# Reshaping a minibinder against bacterial cysteine dioxygenase

Target, a bacterial cysteine dioxygenase: MQALDFPGCRQLFAMIDDAVATGCERETTTRIRNGLAELIRTQAVQLPACVLEPVADHYARRELYRCEESGYSVVAMTWGPGQGTLIHDHSGLWCVEGVWHGQLEITQYELREQDGERFRFEAVGTNIAGVGSAGSLIPPHEYHTIRNPSASGVAVSLHIYKRALTCCSMFHPDQGEWYTRAARQLGLDEAA

Starting minibinder: QDIFKDWIYISPSGERLEFRAENGKFYFLKDGEKEYRELTKEEAEEVLKKYKLNANFWLRLIR

Computed backbone of the complex, before any changes:
């Protein structure tokens, strides 16, 4: 495995290593959230130039690091103008995410009802999050959409997962607040 | 049951706000302050309205 070398990467990985070593999900995610926000605020982390290059037909997912010992992964996501997600989960994994560049519109959802393979989600808040925003997503309160609201600019977020996220569920609108679930394989775009 | 959610929010105007919802309680740390303050539901509504945060999710975590 090849780890990317960029300014602040050792600080970032050491912070995550220390947080994971506490062995407590709440403590881990709180420490990662705080550390990620601080590293972004102080500009200690300067991601590789490739993360600023959008891909025309999908938001890009670039793995910056995967820890062999602990299993966590660090992924940069690049959002071209107007790119976004459907409502999705994280395969039961906790995730901590932060905004590194630009702004992202984030809508949070609560799963209210399940009837077979139909799911009813209530949108419970939409906010535009600026650089340095960070939050934890812990099941069962992890459902959200992300969108770059800019007509012309790029946004970049960092995502730290308990383990590498290779698949998830995505929820396609059906009628009203009802959605149907589809499994999705999550690929990676080239870094560097 | 025991819900834990935390978020550091940087508004479009650059103001840094920290929120934590835990065990039916809502905590807020305003930019420049040193300690989280537990908010009542009414205080939480005021804070969210003041900063134009459309986050009914946060309010529903308060018991």
């Amino acid at each position: 495995m090849q780890a990317l070398d960029f300014p602040g990467c050792r600080q970032l990985f050491a912070m995550i290593d220390d947080a994971v070593a506490t062995g407590c999900e709440r403590e881990t995610t709180t420490r990662i959230r705080n550390g990620l926000a601080e590293l972004i605020r102080t500009q200690a982390v300067q991601l590789p130039a490739c993360v600023l290059e959008p891909v025309a037909d999908h938001y890009a997912r670039r793995e910056l690091y995967r820890c062999e010992e602990s299993g966590y992964s660090v992924v940069a996501m690049t959002w071209g103008p107007g790119q976004g997600t459907l409502i999705h989960d994280h395969s039961g994994l906790w995730c901590v995410e932060g905004v590194w560049h630009g702004q992202l519109e984030i809508t949070q959802y609560e799963l209210r009802e399940q009837d077979g393979e139909r799911f009813r989600f209530e949108a419970v808040g939409t906010n535009i999050a600026g650089v340095g925003s960070a939050g934890s997503l812990i099941p069962p309160h992890e459902y959200h959409t992300i969108r770059n609201p800019s007509a012309s600019g790029v946004a970049v977020s960092l995502h730290i997962y308990k383990r590498a996220l290779t698949c998830c569920s995505m929820f396609h609108p059906d009628q009203g607040e009802w959605y149907t679930r589809a499994a999705r394989q999550l690929g990676l775009d080239e870094a560097a | 049951q025991d819900i834990f959610k935390d978020w550091i929010y940087i508004s479009p105007s650059g103001e840094r706000l920290e929120f934590r919802a835990e065990n039916g309680k809502f905590y807020f740390l305003k930019d420049g302050e040193k300690e989280y303050r537990e908010l009542t539901k009414e205080e939480a509504e005021e804070v969210l309205k003041k900063y134009k945060l459309n986050a009914n999710f946060w309010l529903r975590l308060i018991r």

All structures and binding outcomes here are computed predictions, with no experiment behind them.

## The interface along target residues 126–129

Round 1 made the binder mutation N54→K, and the modelled interaction got weaker. Binder loop residue N54 had hydrogen-bonded through its backbone to target T126 and N127. The lysine variant could not be placed reliably on the target, so the cause was unclear, and the starting design stayed.

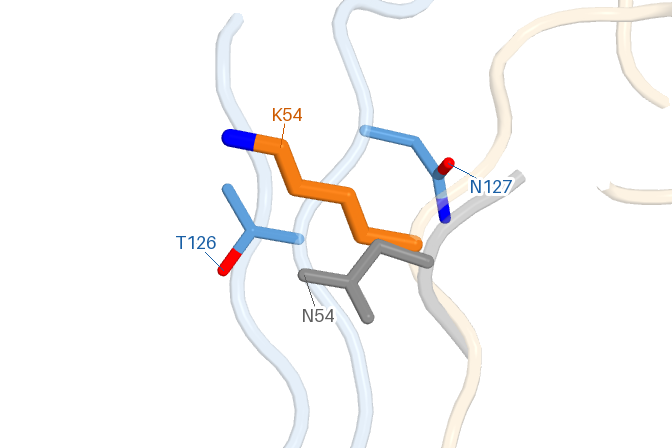
N54→K beside target T126 and N127, with the old side chain gray, the new one orange and target residues blue. Throughout, dashed lines are the polar contacts of just the one model drawn; some don't hold up in repeat predictions, and the text doesn't count them.

Round 2 tried Y9→L + L53→Y, which was predicted to bind more weakly and was dropped. In the binder's first strand, Y9 had lain against target N127, I128 and A129 and hydrogen-bonded to the I128 backbone, while binder loop residue L53 only grazed target N127. Losing the broad aromatic ring may have mattered, but no dependable pose emerged, and neither mutation was tested alone.

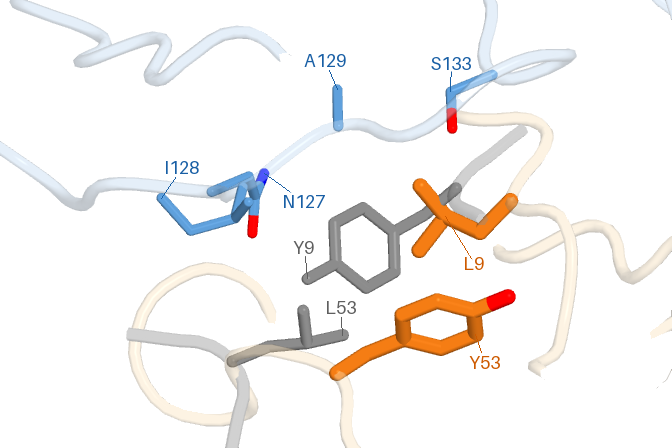
Y9→L + L53→Y with target N127, I128, A129 and S133.

## The binder's strands near target R26, R33 and H141

With F4→Y + K5→Y in round 3, the modelled interaction got stronger, and the pair was carried forward. Binder K5 had hydrogen-bonded to the backbone of target S136, whereas Y5 rested against target Q108. Binder positions 3 and 4 traded partners: Y4 took over target H141, and I3 took target R26 and I138. The added aromatic surface on the first strand plausibly helped, though the credit belonged to both mutations together.

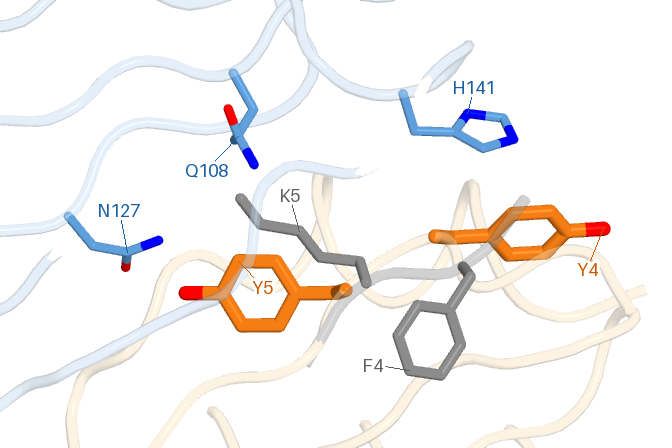
F4→Y + K5→Y with target Q108, N127 and H141, the old binder overlaid on the new pose.

Round 4 introduced R20→V, which was predicted to bind more tightly and became the best design so far. On the binder's second strand, R20 had hydrogen-bonded to target T30 but sat close to two other positive charges, target R26 and R33. Valine only brushed R33, and the binder shifted, returning its positions 3 and 4 to their original partners. Relief from charge repulsion probably outweighed the lost hydrogen bond.

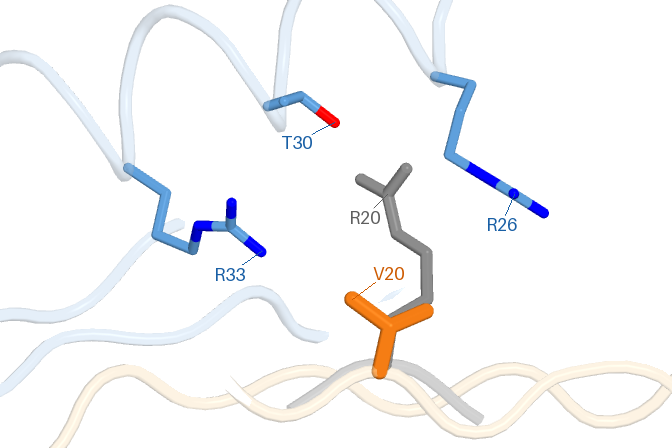
R20→V with target R26, T30 and R33.

In round 5, E18→D strengthened the modelled interaction and was kept. This second-strand binder residue retained its salt bridge to target R33, although the shorter side chain no longer packed against it. Elsewhere, binder D2, Y5 and W7 gained contacts with target H141, V124 and N127, respectively. Aspartate may have held the same charge pair with less flexibility to give up.

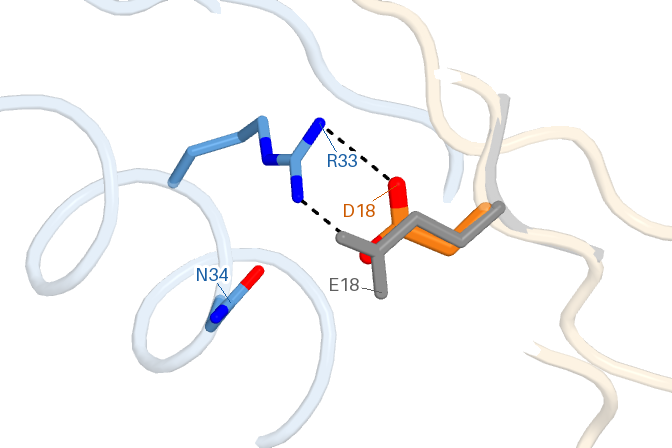
E18→D with target R33 and N34.

Round 6 tested D6→E, and the design was predicted to bind more weakly, so aspartate stayed. In the binder's first strand, D6 had formed a salt bridge with target R33 and hydrogen bonds with target S136. Glutamate kept both partners and also reached target T30, but binder Y5, W7 and Y36 each lost a contact while others appeared. The extra methylene may have disturbed the neighbouring fit, though the contacts gave no clear answer.

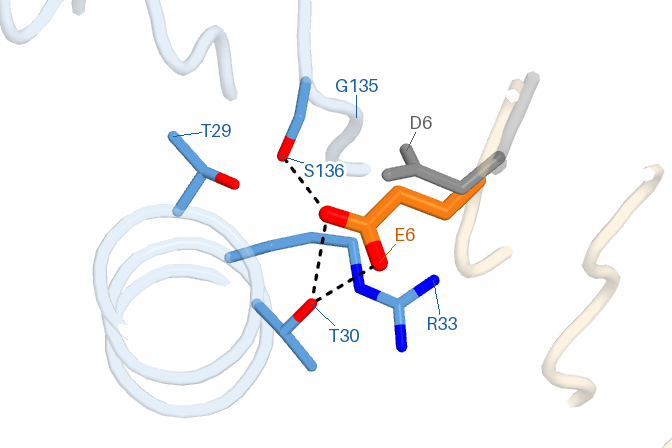
D6→E with target T30, R33 and S136.

Round 7 combined D6→Y + R16→K + E22→R, and the modelled interaction got far weaker. Binder Y6 lay against target S136 and I138 but could not replace the salt bridge to target R33. On the binder's second strand, K16 lost the hydrogen bond to target N34, and R22 faced target R26 with a like charge where a salt bridge had been. Removing two acids from this arginine-rich surface was a likely cause. The pose shifted, and the set was discarded.

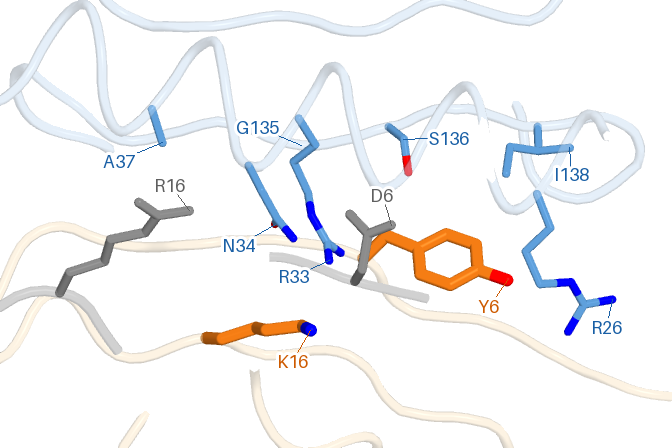
D6→Y + R16→K with target residues including R33, N34, S136 and I138.

After G14→A + E22→I in round 8, the design was predicted to bind far more weakly and was set aside. Binder G14 had only skimmed target R41, whereas E22 had formed a salt bridge with target R26. Neither replacement held a lasting contact, and the binder moved. The lost charge pair seemed the likelier cause, although it was not isolated.

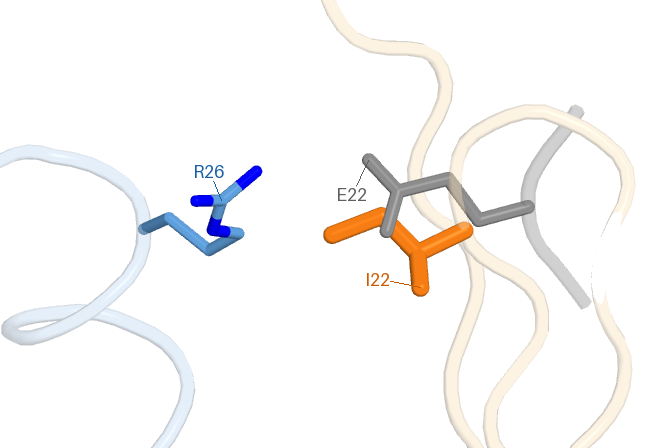
E22→I with target R26.

## The strand pairing and its surroundings

Round 9 made I8→Y, which left the modelled interaction far weaker and was rejected. Binder I8 had nestled against R33 and A37 on a target helix while its backbone paired with target A134. No trustworthy pose was found with tyrosine, perhaps because the larger ring could not fit without prying the paired strands apart.

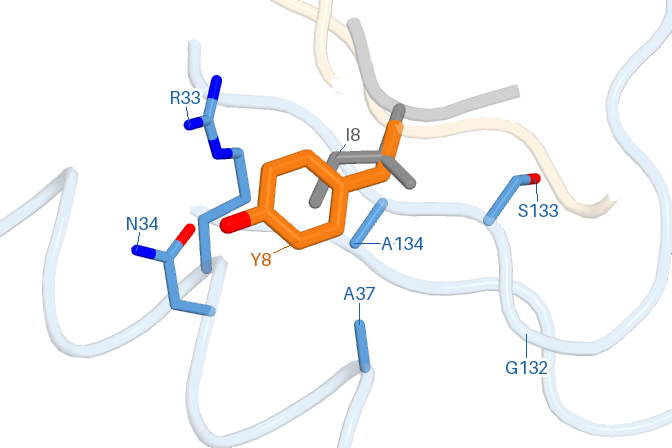
I8→Y with target residues including R33, A37 and A134.

With G14→E in round 10, predicted binding was about the same, and glycine stayed. Like glycine, the glutamate on the binder's second strand hardly reached target R41. A complementary charge apparently offered little without a salt bridge forming.

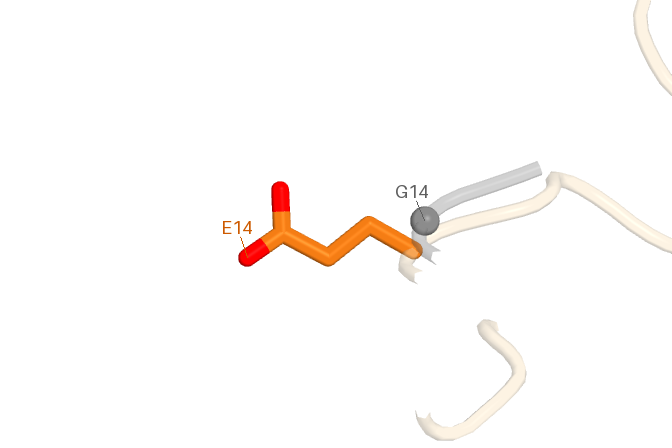
G14→E, with no target residue near enough to be shown.

Round 11 tried F19→K, and the modelled interaction became far weaker, so phenylalanine was retained. Binder F19, on the second strand, had made only glancing contact with target R33. Lysine hydrogen-bonded to target N127, but the pose changed and binder W7 lost its packing there. The phenylalanine may have supported the binder's own fold, a role poorly suited to a charged side chain.

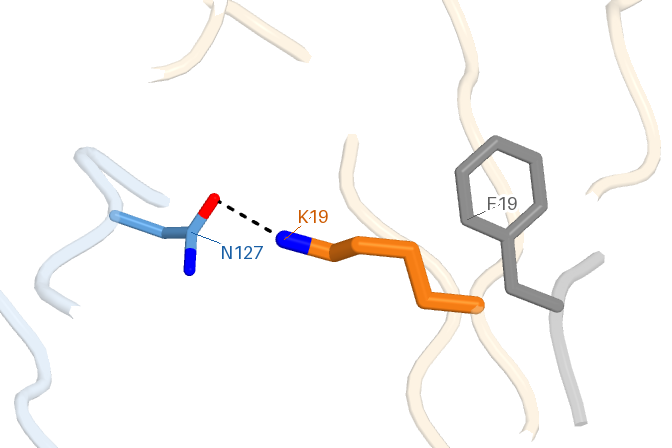
F19→K with target N127.

In round 12, I3→A left predicted binding essentially unchanged and was not adopted. In the binder's opening loop, alanine gave up most of isoleucine's packing against target H141. Contacts at binder Y5 and N54 rearranged, possibly compensating, so a large hydrophobic side chain seemed dispensable here.

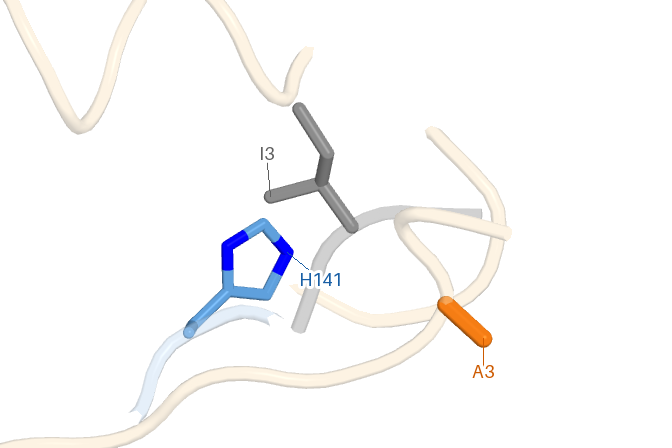
I3→A with target H141.

Round 13 paired W7→F + I10→F, and the modelled interaction held about steady, leaving the best design so far in place. On the binder's first strand, F7 lost tryptophan's reach to target I106 and G135, while F10 added target R41 and S133 to its contact with G132. Binder D18 also lost its salt bridge. These gains and losses may have cancelled.

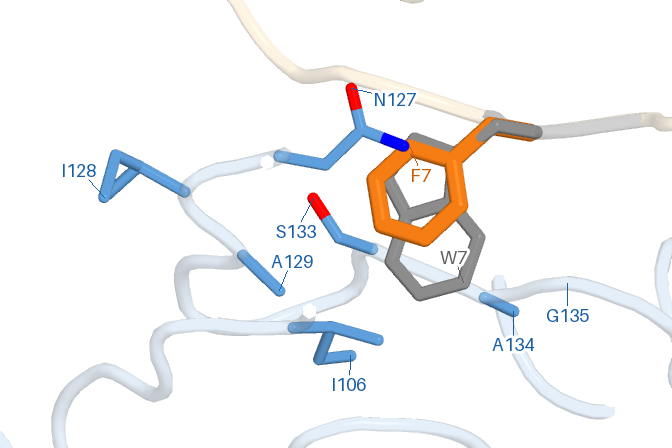
W7→F with target residues including I106, N127, A134 and G135.

## The edges near target R41 and H141

Round 14 brought Q1→H + R16→E, with little change in predicted binding, and neither was kept. Binder H1 found target P140, where glutamine had made no stable contact. Binder position 16 exchanged a hydrogen bond to target N34 for a salt bridge to target R41, suggesting that this helix offered partners for either charge.

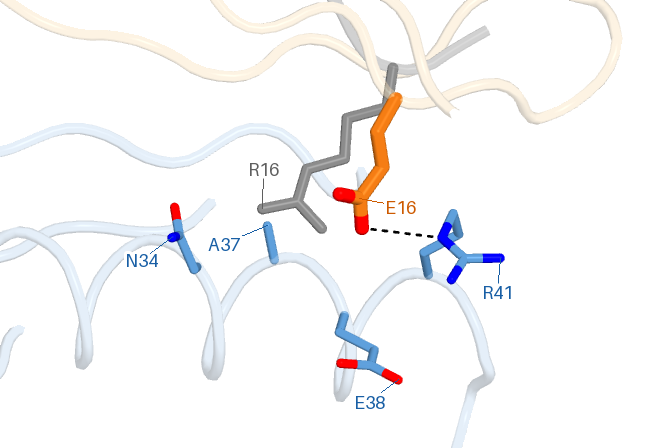
R16→E with target N34, A37, E38 and R41.

Round 15 combined I3→N + I10→P + R60→S, which was predicted to bind more tightly and was carried forward. Binder N3 both packed against and hydrogen-bonded to target H141. Binder P10 lay against target G130 and S133 instead of G132, and S60, in the binder's second helix, gave up a hydrogen bond to the target V124 backbone. A polar partner for histidine and a stiffer backbone at proline could both have helped, but their contributions were not separated.

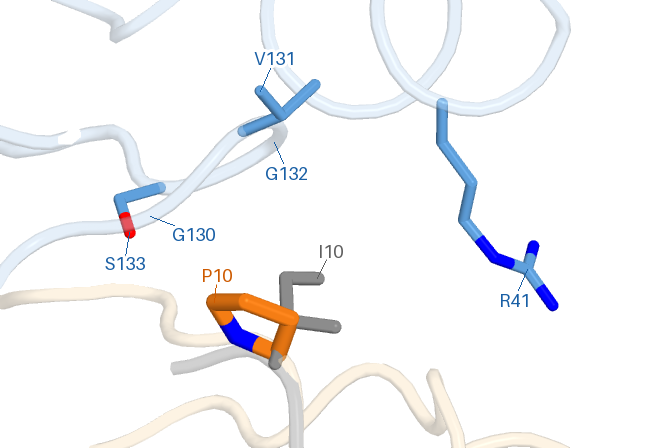
I10→P with target residues including G130, G132 and S133.

In round 16, D31→E made no appreciable difference to the modelled interaction, and aspartate stayed. Both acids formed a salt bridge with target R41, probably because this binder loop could accommodate either length.

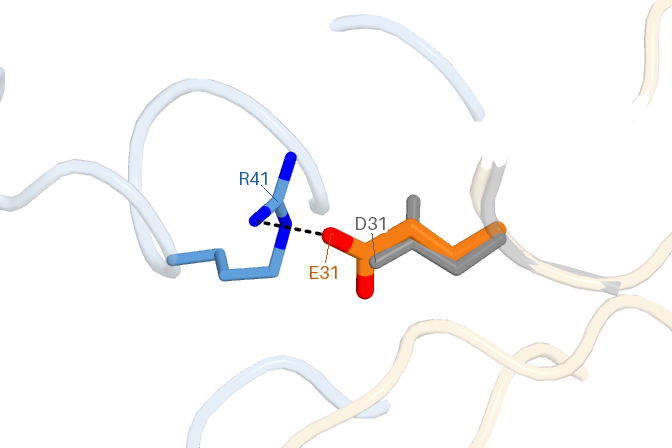
D31→E with target R41.

## The interface as a whole

The best design overall came from round 15 and was predicted to bind far more tightly than the start. It carried I3→N + F4→Y + K5→Y + I10→P + E18→D + R20→V + R60→S.

Final sequence: QDNYYDWIYPSPSGERLDFVAENGKFYFLKDGEKEYRELTKEEAEEVLKKYKLNANFWLSLIR

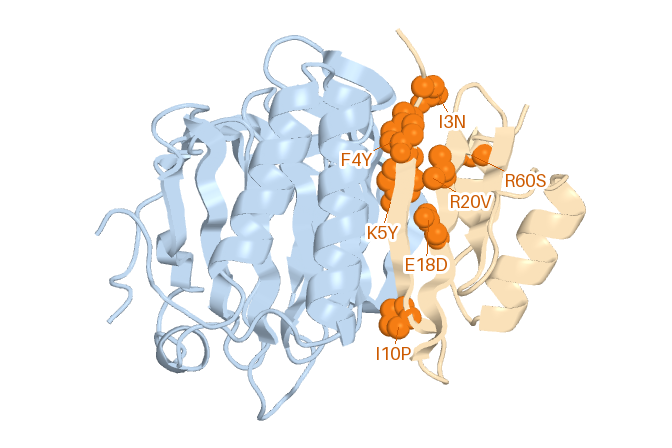
The final complex, with the target pale blue, the binder pale orange and the side chains that differ from the start as orange spheres.

The predictions favored an interface carried by the binder's first strand: a short acid at position 6 for target R33 and S136, an aromatic at 7, isoleucine at 8 beside the target helix, and tyrosines at 4, 5 and 9. Binder N3 and P10 suited the flanks as part of a combination, while binder F57, never varied, covered target Q108, E110, V124 and H141.

Facing target R26 and R33, the predictions favored acids at binder positions 18 and 22, with aspartate at 18, and an uncharged residue at 20. Binder positions 1, 14, 16 and 31 appeared more tolerant. The changes they disfavored were positive charge near those two target arginines, a longer side chain at binder position 6, a bulky ring at 8, and lysine at 19 or 54.